Shaping a nanobody against a response regulator

The target comes from a Hyphomicrobiales response regulator, of the kind that pairs a CheY-like receiver domain with a winged-helix DNA-binding domain, and may represent just one domain. The site is largely helical, with adjoining loops and a little strand.

Target sequence: MNTMPLNGLHVLVLEDEFLIAMDVEDLCREQGAASVSIVRNFNDLRAFADVRIDAAVLDVMLSGTPTFDFAKELREQNVPFVFATGHADDAQMFSEFSGVEVVGKPFAGPDLIRALEAAIASSRDIRLHSSP

Starting nanobody: QVQLQESGGGLVQAGGSLRLSCTASGRISSQYAMGWFRQAPGKDREFVAAIGWSDGITDNAGSVKGRFTISRDNAKNTVYLQMNSLKPEDTAVYYCAAAFLIFIRRPGKIRYWGQGTQVTVSS

Folding the sequences together gives this model.
Amino acid sequence: MNTMPLNGLHVLVLEDEFLIAMDVEDLCREQGAASVSIVRNFNDLRAFADVRIDAAVLDVMLSGTPTFDFAKELREQNVPFVFATGHADDAQMFSEFSGVEVVGKPFAGPDLIRALEAAIASSRDIRLHSSP
Amino acid sequence: QVQLQESGGGLVQAGGSLRLSCTASGRISSQYAMGWFRQAPGKDREFVAAIGWSDGITDNAGSVKGRFTISRDNAKNTVYLQMNSLKPEDTAVYYCAAAFLIFIRRPGKIRYWGQGTQVTVSS
């Protein structure tokens, strides 16, 4: 039985550019996502408080607000995530996020999906080895 | 590092009112909510109410909607829970909580807890 990379998963997308957000949503749904929740600014985030989140795609800026504090919270909560950004080559910008997948814009759909798969796999490996 | 200190609990007759306060001893991120959970004897902590720290938008559990009102005073780093029309089933330890907005309803995702204040409603 062939299982899609995101089969049954609930994906959160922080992206304020409408067409990019829709492209990410379409890609995730094509890969089996059970739901995709699009957040275009942090004021809308509370609407998703009851929504299960299995993985996330983050731009580094969301309507003028950096997403790094949110990313740190996702890491604390063991929610796998990737950055999708025009600043992918800026090593200093991501210095606190060693090991986190960063996908450069413009991106090909398979690159984003591979990054998400890697993030999800890494989270599962940590759970198996470090649940102490 | 944030510490949360509750006050205002006590003993009150059914139908009465109490106002709880919770003061934070540190900076609260603009993306946080502050709120209240409660825990009755032998039960799990349950969400009561929350307010977004920056936007002031409130969220109330259905069981207290219309009776409890949450508010904030950012200058004092304080949130308030006005509890009216109290019932014996409201008897619980009330805990102040702070977390990112998306996590505020989930007790296992709360970043900061207060030590709790007892509310006892006599019949």

Numbering runs sequentially along each chain, without an antibody scheme. All structures and binding outcomes here are computed, with no affinity measurements behind them. Each design is compared with the baseline, the best design so far, beginning with a nanobody that has no reliable modelled placement on the target. Replacements are always in the binder.

Can you say whether, after R to M at position 106 and K to N at position 109, the binder attaches better? No, it is predicted to attach less well. Both replacements remove a positive charge from the CDR3 loop, but neither design settles into a dependable pose, so contacts cannot explain the drop.

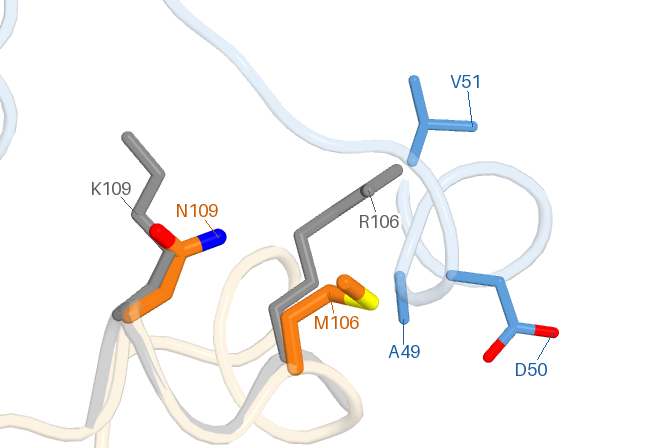
R to M at 106 and K to N at 109 near target A49, D50 and V51, with the old binder laid onto the new pose, old side chains gray, new ones orange and target residues blue. These views use one predicted model apiece and draw its polar contacts as dashes; the text follows the consensus of the predictions, so the two can differ.

Would S to N at position 29 and K to T at position 109 leave the binder binding any differently? Yes, more strongly, by prediction. A credible pose emerges, with N29 in CDR1 grazing target D69 and T109 making a backbone hydrogen bond to target Q77. The pair shares the credit and enters the baseline.

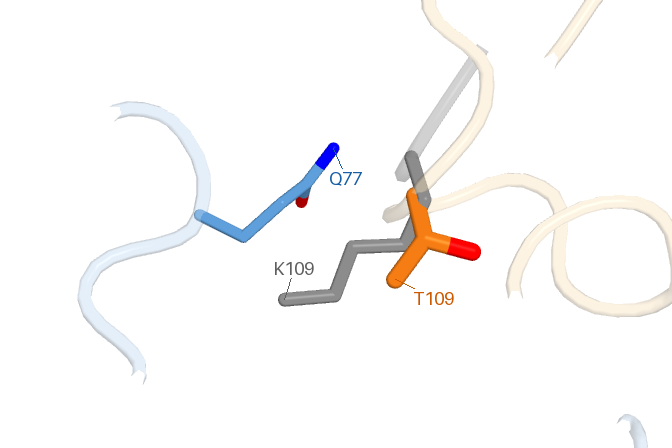
K to T at 109, with target Q77.

Hypothetically, would L to M at position 101 and T to P at position 109 make binding worse or better? Neither, in the prediction. M101, in CDR3, keeps leucine's contact with target R46 and adds L45. Proline preserves the backbone bond to Q77, suggesting that threonine's hydroxyl is dispensable. The baseline stays.

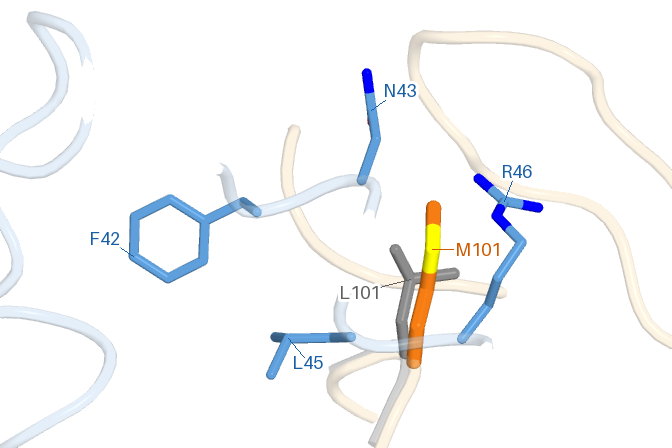
L to M at 101, with target F42, N43, L45 and R46.

Will L to Q at position 101 let the binder engage more strongly? No, about as strongly, as modelled. Glutamine lies against target R46 as leucine does and adds a hydrogen bond to it, while binder R106 loses its bond to the target's D50 backbone. These may cancel, and leucine remains.

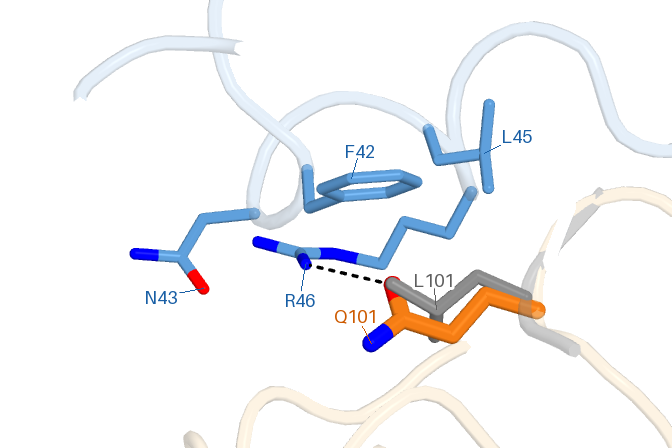
L to Q at 101, with target F42, N43, L45 and R46.

Does the binder attach better after N to Y at position 29 and I to V at position 102? No, it is predicted to attach far less well, and its pose becomes uncertain. Baseline I102, in CDR3, nestles among the target's hydrophobic L12, L45, F48, I53 and F70. The shorter valine may underfill that pocket, though a bulky tyrosine near target D69 could also be responsible.

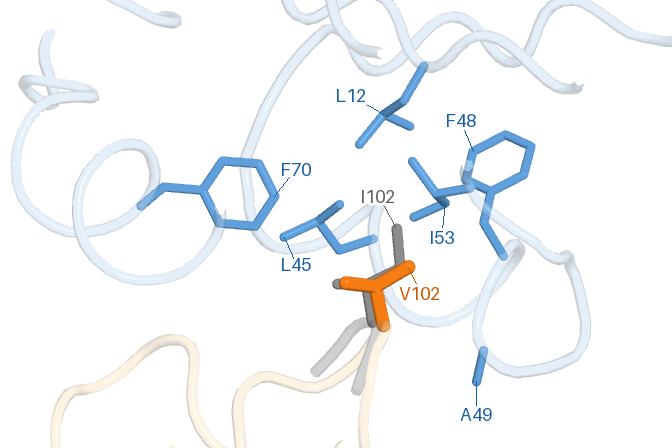
I to V at 102, with target L12, L45, F48, I53 and F70.

Would N to P at position 29 and I to M at position 57 change binding? Yes, it is computed to weaken. In the baseline, N29 brushes target D69 and I57, in CDR2, leans on target R46; afterward there is no trustworthy pose. Proline might distort CDR1, but the two effects cannot be separated.

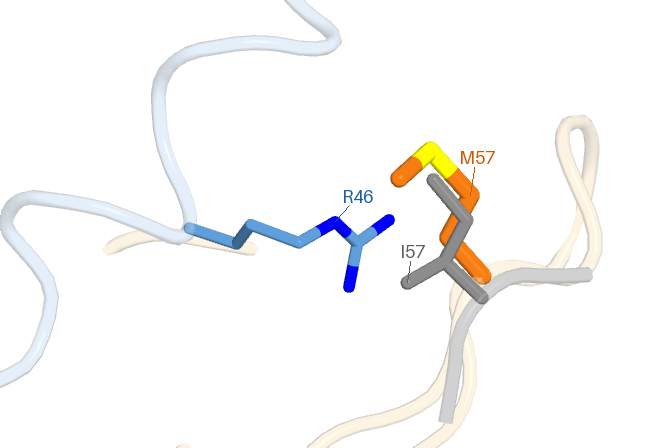
I to M at 57, with target R46.

Would F to L at position 103 make the binder worse or better? Far worse, the prediction says. F103, in CDR3, rests against target E73, L74 and Q77, whereas the leucine design has no reliable placement. Leucine is hydrophobic too, so the ring's size and flat face probably matter.

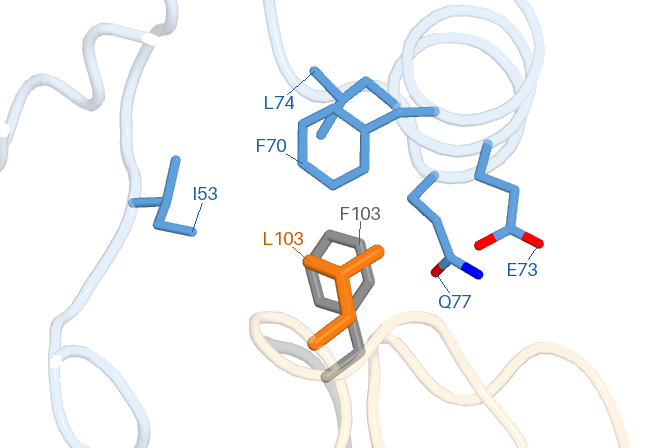
F to L at 103, with target E73, L74 and Q77.

Will T to N at position 109 strengthen engagement? No, predicted binding is weaker, and the defined pose with its backbone bond to target Q77 disappears. Since that bond appears with both threonine and proline, their more restricted backbones may hold the loop in a shape that asparagine and the original lysine do not.

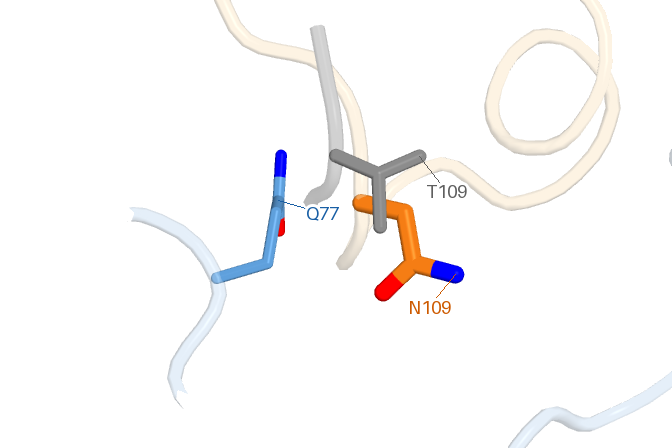
T to N at 109, with target Q77.

Can you tell whether L to G at position 101 helps the binder attach? Yes, it is predicted to attach better. Glycine only skims target L45, R46 and A49, and binder I57 eases off R46. However, binder A33 now meets R46, S54 hydrogen-bonds to target N43, and F100 gains contact with target F42. Removing the side chain seems to let its neighbours settle closer. G101 joins the baseline.

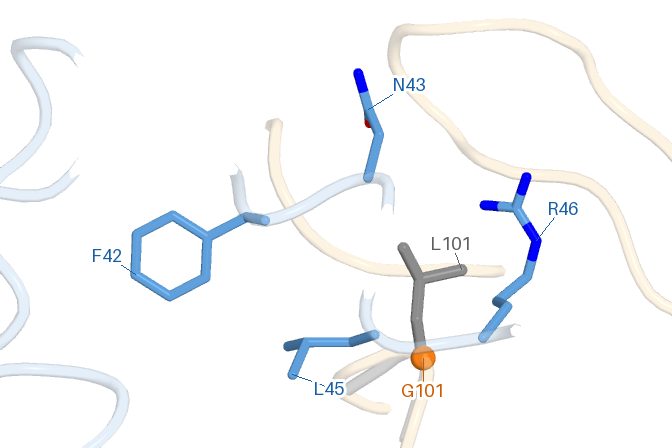
L to G at 101, with target F42, N43, L45 and R46.

Would G to M at position 101 make any difference? Yes, the modelled binding is weaker. Methionine presses on target R46 and restores binder I57's contact there, but the gains at A33, S54 and F100 vanish. A side chain here apparently costs more nearby than it supplies itself.

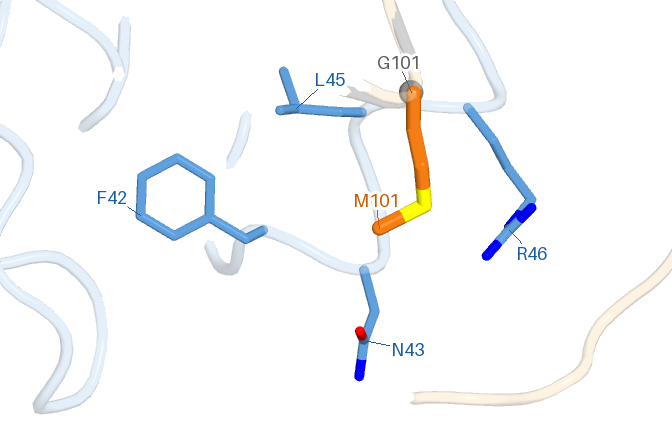
G to M at 101, with target F42, N43, L45 and R46.

Suppose we make F to Y at position 100: is binding worse or better? Better, as computed, and Y100 is carried forward. This CDR3 ring still lies against target F42, L45, F70 and E73, while contact with D69 drops away. The added hydroxyl may suit the patch's polar edge, though these contacts alone do not explain the gain.

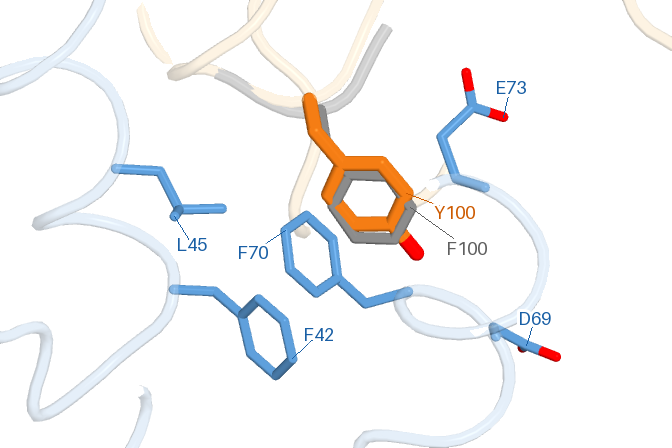
F to Y at 100, with target F42, L45, D69, F70 and E73.

Will G to F at position 108 let the binder engage more strongly? No, far less strongly, by prediction. The ring hardly reaches target Q77, just as with glycine, and binder I102 loses a backbone-to-backbone hydrogen bond with target L45. CDR3 may need glycine's flexibility here to seat its other residues.

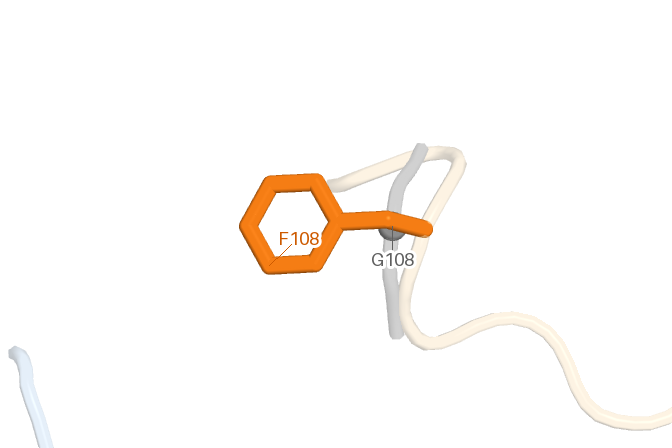
G to F at 108, with no target residue close enough to be drawn.

After R to W at position 111, does the binder attach better? No, it is expected to attach much less well, with no dependable pose. R111, in CDR3, forms a salt bridge with target E73. Tryptophan is bulky and uncharged, so losing that pairing is a likely cause.

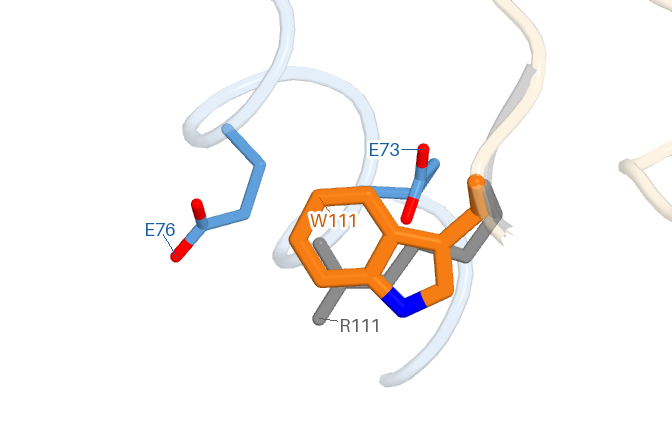
R to W at 111, laid onto the earlier design's pose, with target E73 and E76.

Would D to S at position 55 and G to Y at position 101 alter binding? Yes, it is predicted to be far weaker. In CDR2, serine gives up aspartate's contact with target N43 and salt bridge with R46. Y101 reaches target F42, L45 and F48, but binder Y100 loses L45, and I102 loses F48 and its backbone bond to L45. Crowding and the missing charge could both contribute.

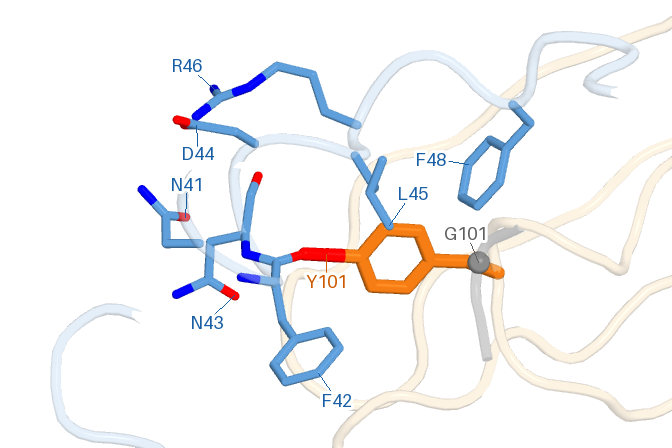
G to Y at 101, with target F42, L45, R46 and F48.

Would I to S at position 57 and I to V at position 110 be worse or better for binding? Better, in the model, and both enter the baseline. Where isoleucine only grazes target R46, S57 hydrogen-bonds to it, including through backbone. R46's salt bridge shifts from binder D55 to D59. Position 110, in CDR3, has no lasting target contact either way, so serine is the likelier contributor, though it is not tested alone.

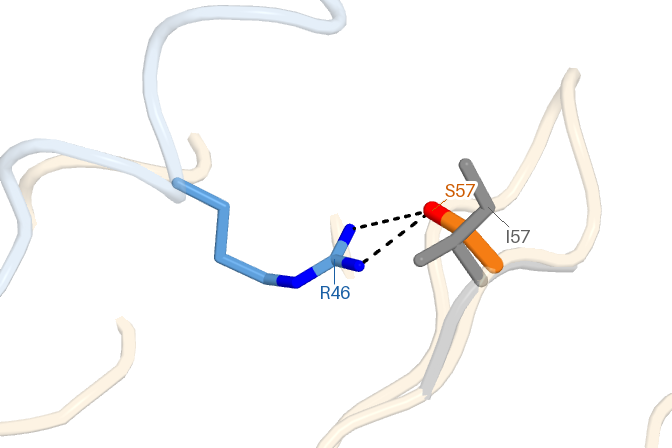
I to S at 57, with target R46.

Will Q to Y at position 31 and D to G at position 55 tighten engagement? No, predicted binding is far weaker. Y31, in CDR1, keeps glutamine's contacts with target F42 and T65 and adds a hydrogen bond to T65. But G55 no longer rests on target N43, and binder S54 loses its bond to N43. Loosening CDR2 may outweigh the new bond, although neither replacement is isolated.

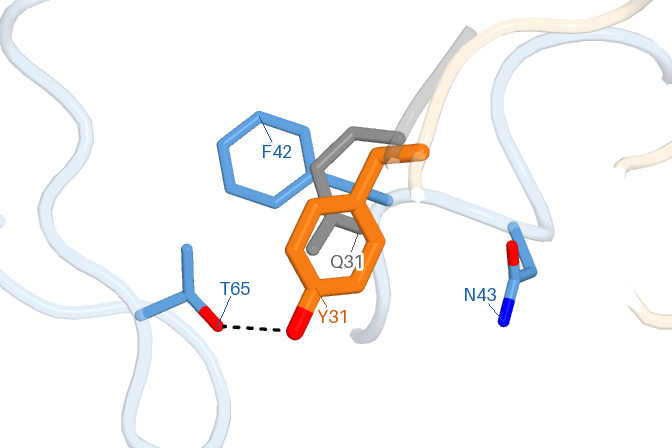
Q to Y at 31, with target F42, N43 and T65.

Can you say whether I to T at position 51 and Y to F at position 100 improve attachment? No, the binder is predicted to attach far less well. Position 51, in CDR2, only brushes target R46 either way. Phenylalanine regains target D69 but loses the hydrogen bond that Y100 makes to the target's F70 backbone in this baseline. That fits the earlier preference for tyrosine, though T51 may also disturb its loop.

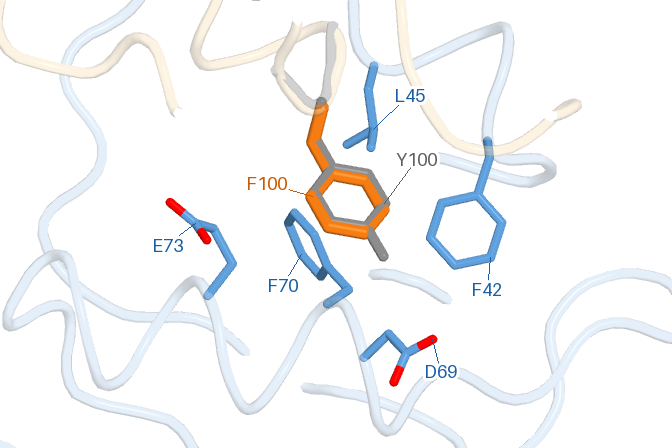
Y to F at 100, with target F42, L45, D69, F70 and E73.

Would G to M at position 101 bind any differently now that the baseline has Y100, S57 and V110? Yes, far more weakly, as computed. Methionine lies against target L45 and R46, but binder S54 loses its bond to N43, S57 its backbone bond to R46, and D59 its salt bridge. Bulk here again seems to keep CDR2 from seating.

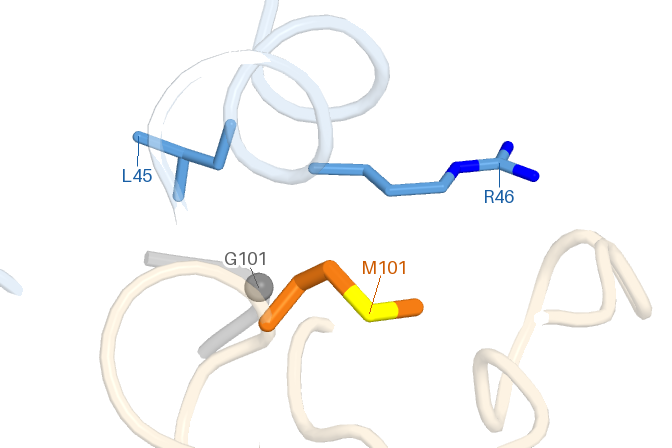
G to M at 101, with target L45 and R46.

The best design carries N29, S57, Y100, G101, T109 and V110. It has a confidently modelled interface and is predicted to bind far better than the start.

Its sequence: QVQLQESGGGLVQAGGSLRLSCTASGRINSQYAMGWFRQAPGKDREFVAAIGWSDGSTDNAGSVKGRFTISRDNAKNTVYLQMNSLKPEDTAVYYCAAAYGIFIRRPGTVRYWGQGTQVTVSS

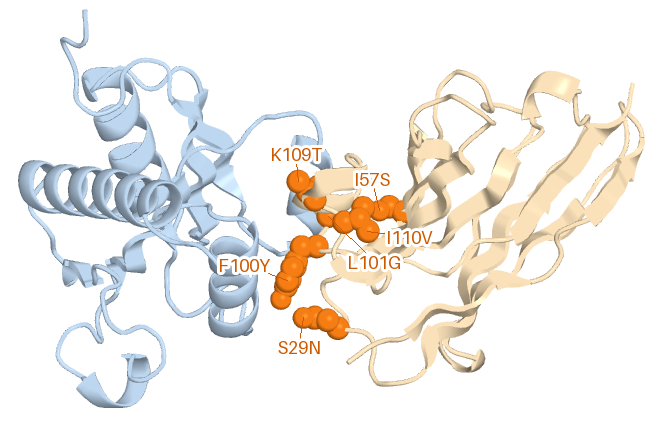
The whole final complex, with the target pale blue, the binder pale orange and side chains that differ from the start as orange spheres.

For this target, the predictions favor a CDR3 with isoleucine at 102 in the hydrophobic pocket, tyrosine at 100 against target F42 and F70, and an aromatic ring at 103 over target L74. Around these, they favor complementary charges: binder R111 with target E73, R105 with D50, and D59 with R46. Small polar side chains suit CDR2, with binder S54 and D55 at target N43 and S57 at R46. Glycine is preferred at 101 and 108, and threonine, or possibly proline, at 109 beside target Q77.

The predictions argue against adding bulk at those glycines, shrinking F103 or replacing R111 with an uncharged ring. Less certainly, because the replacements come in pairs, they discourage shortening I102 or removing D55. Above all, they favor side chains that leave room for their neighbours' contacts.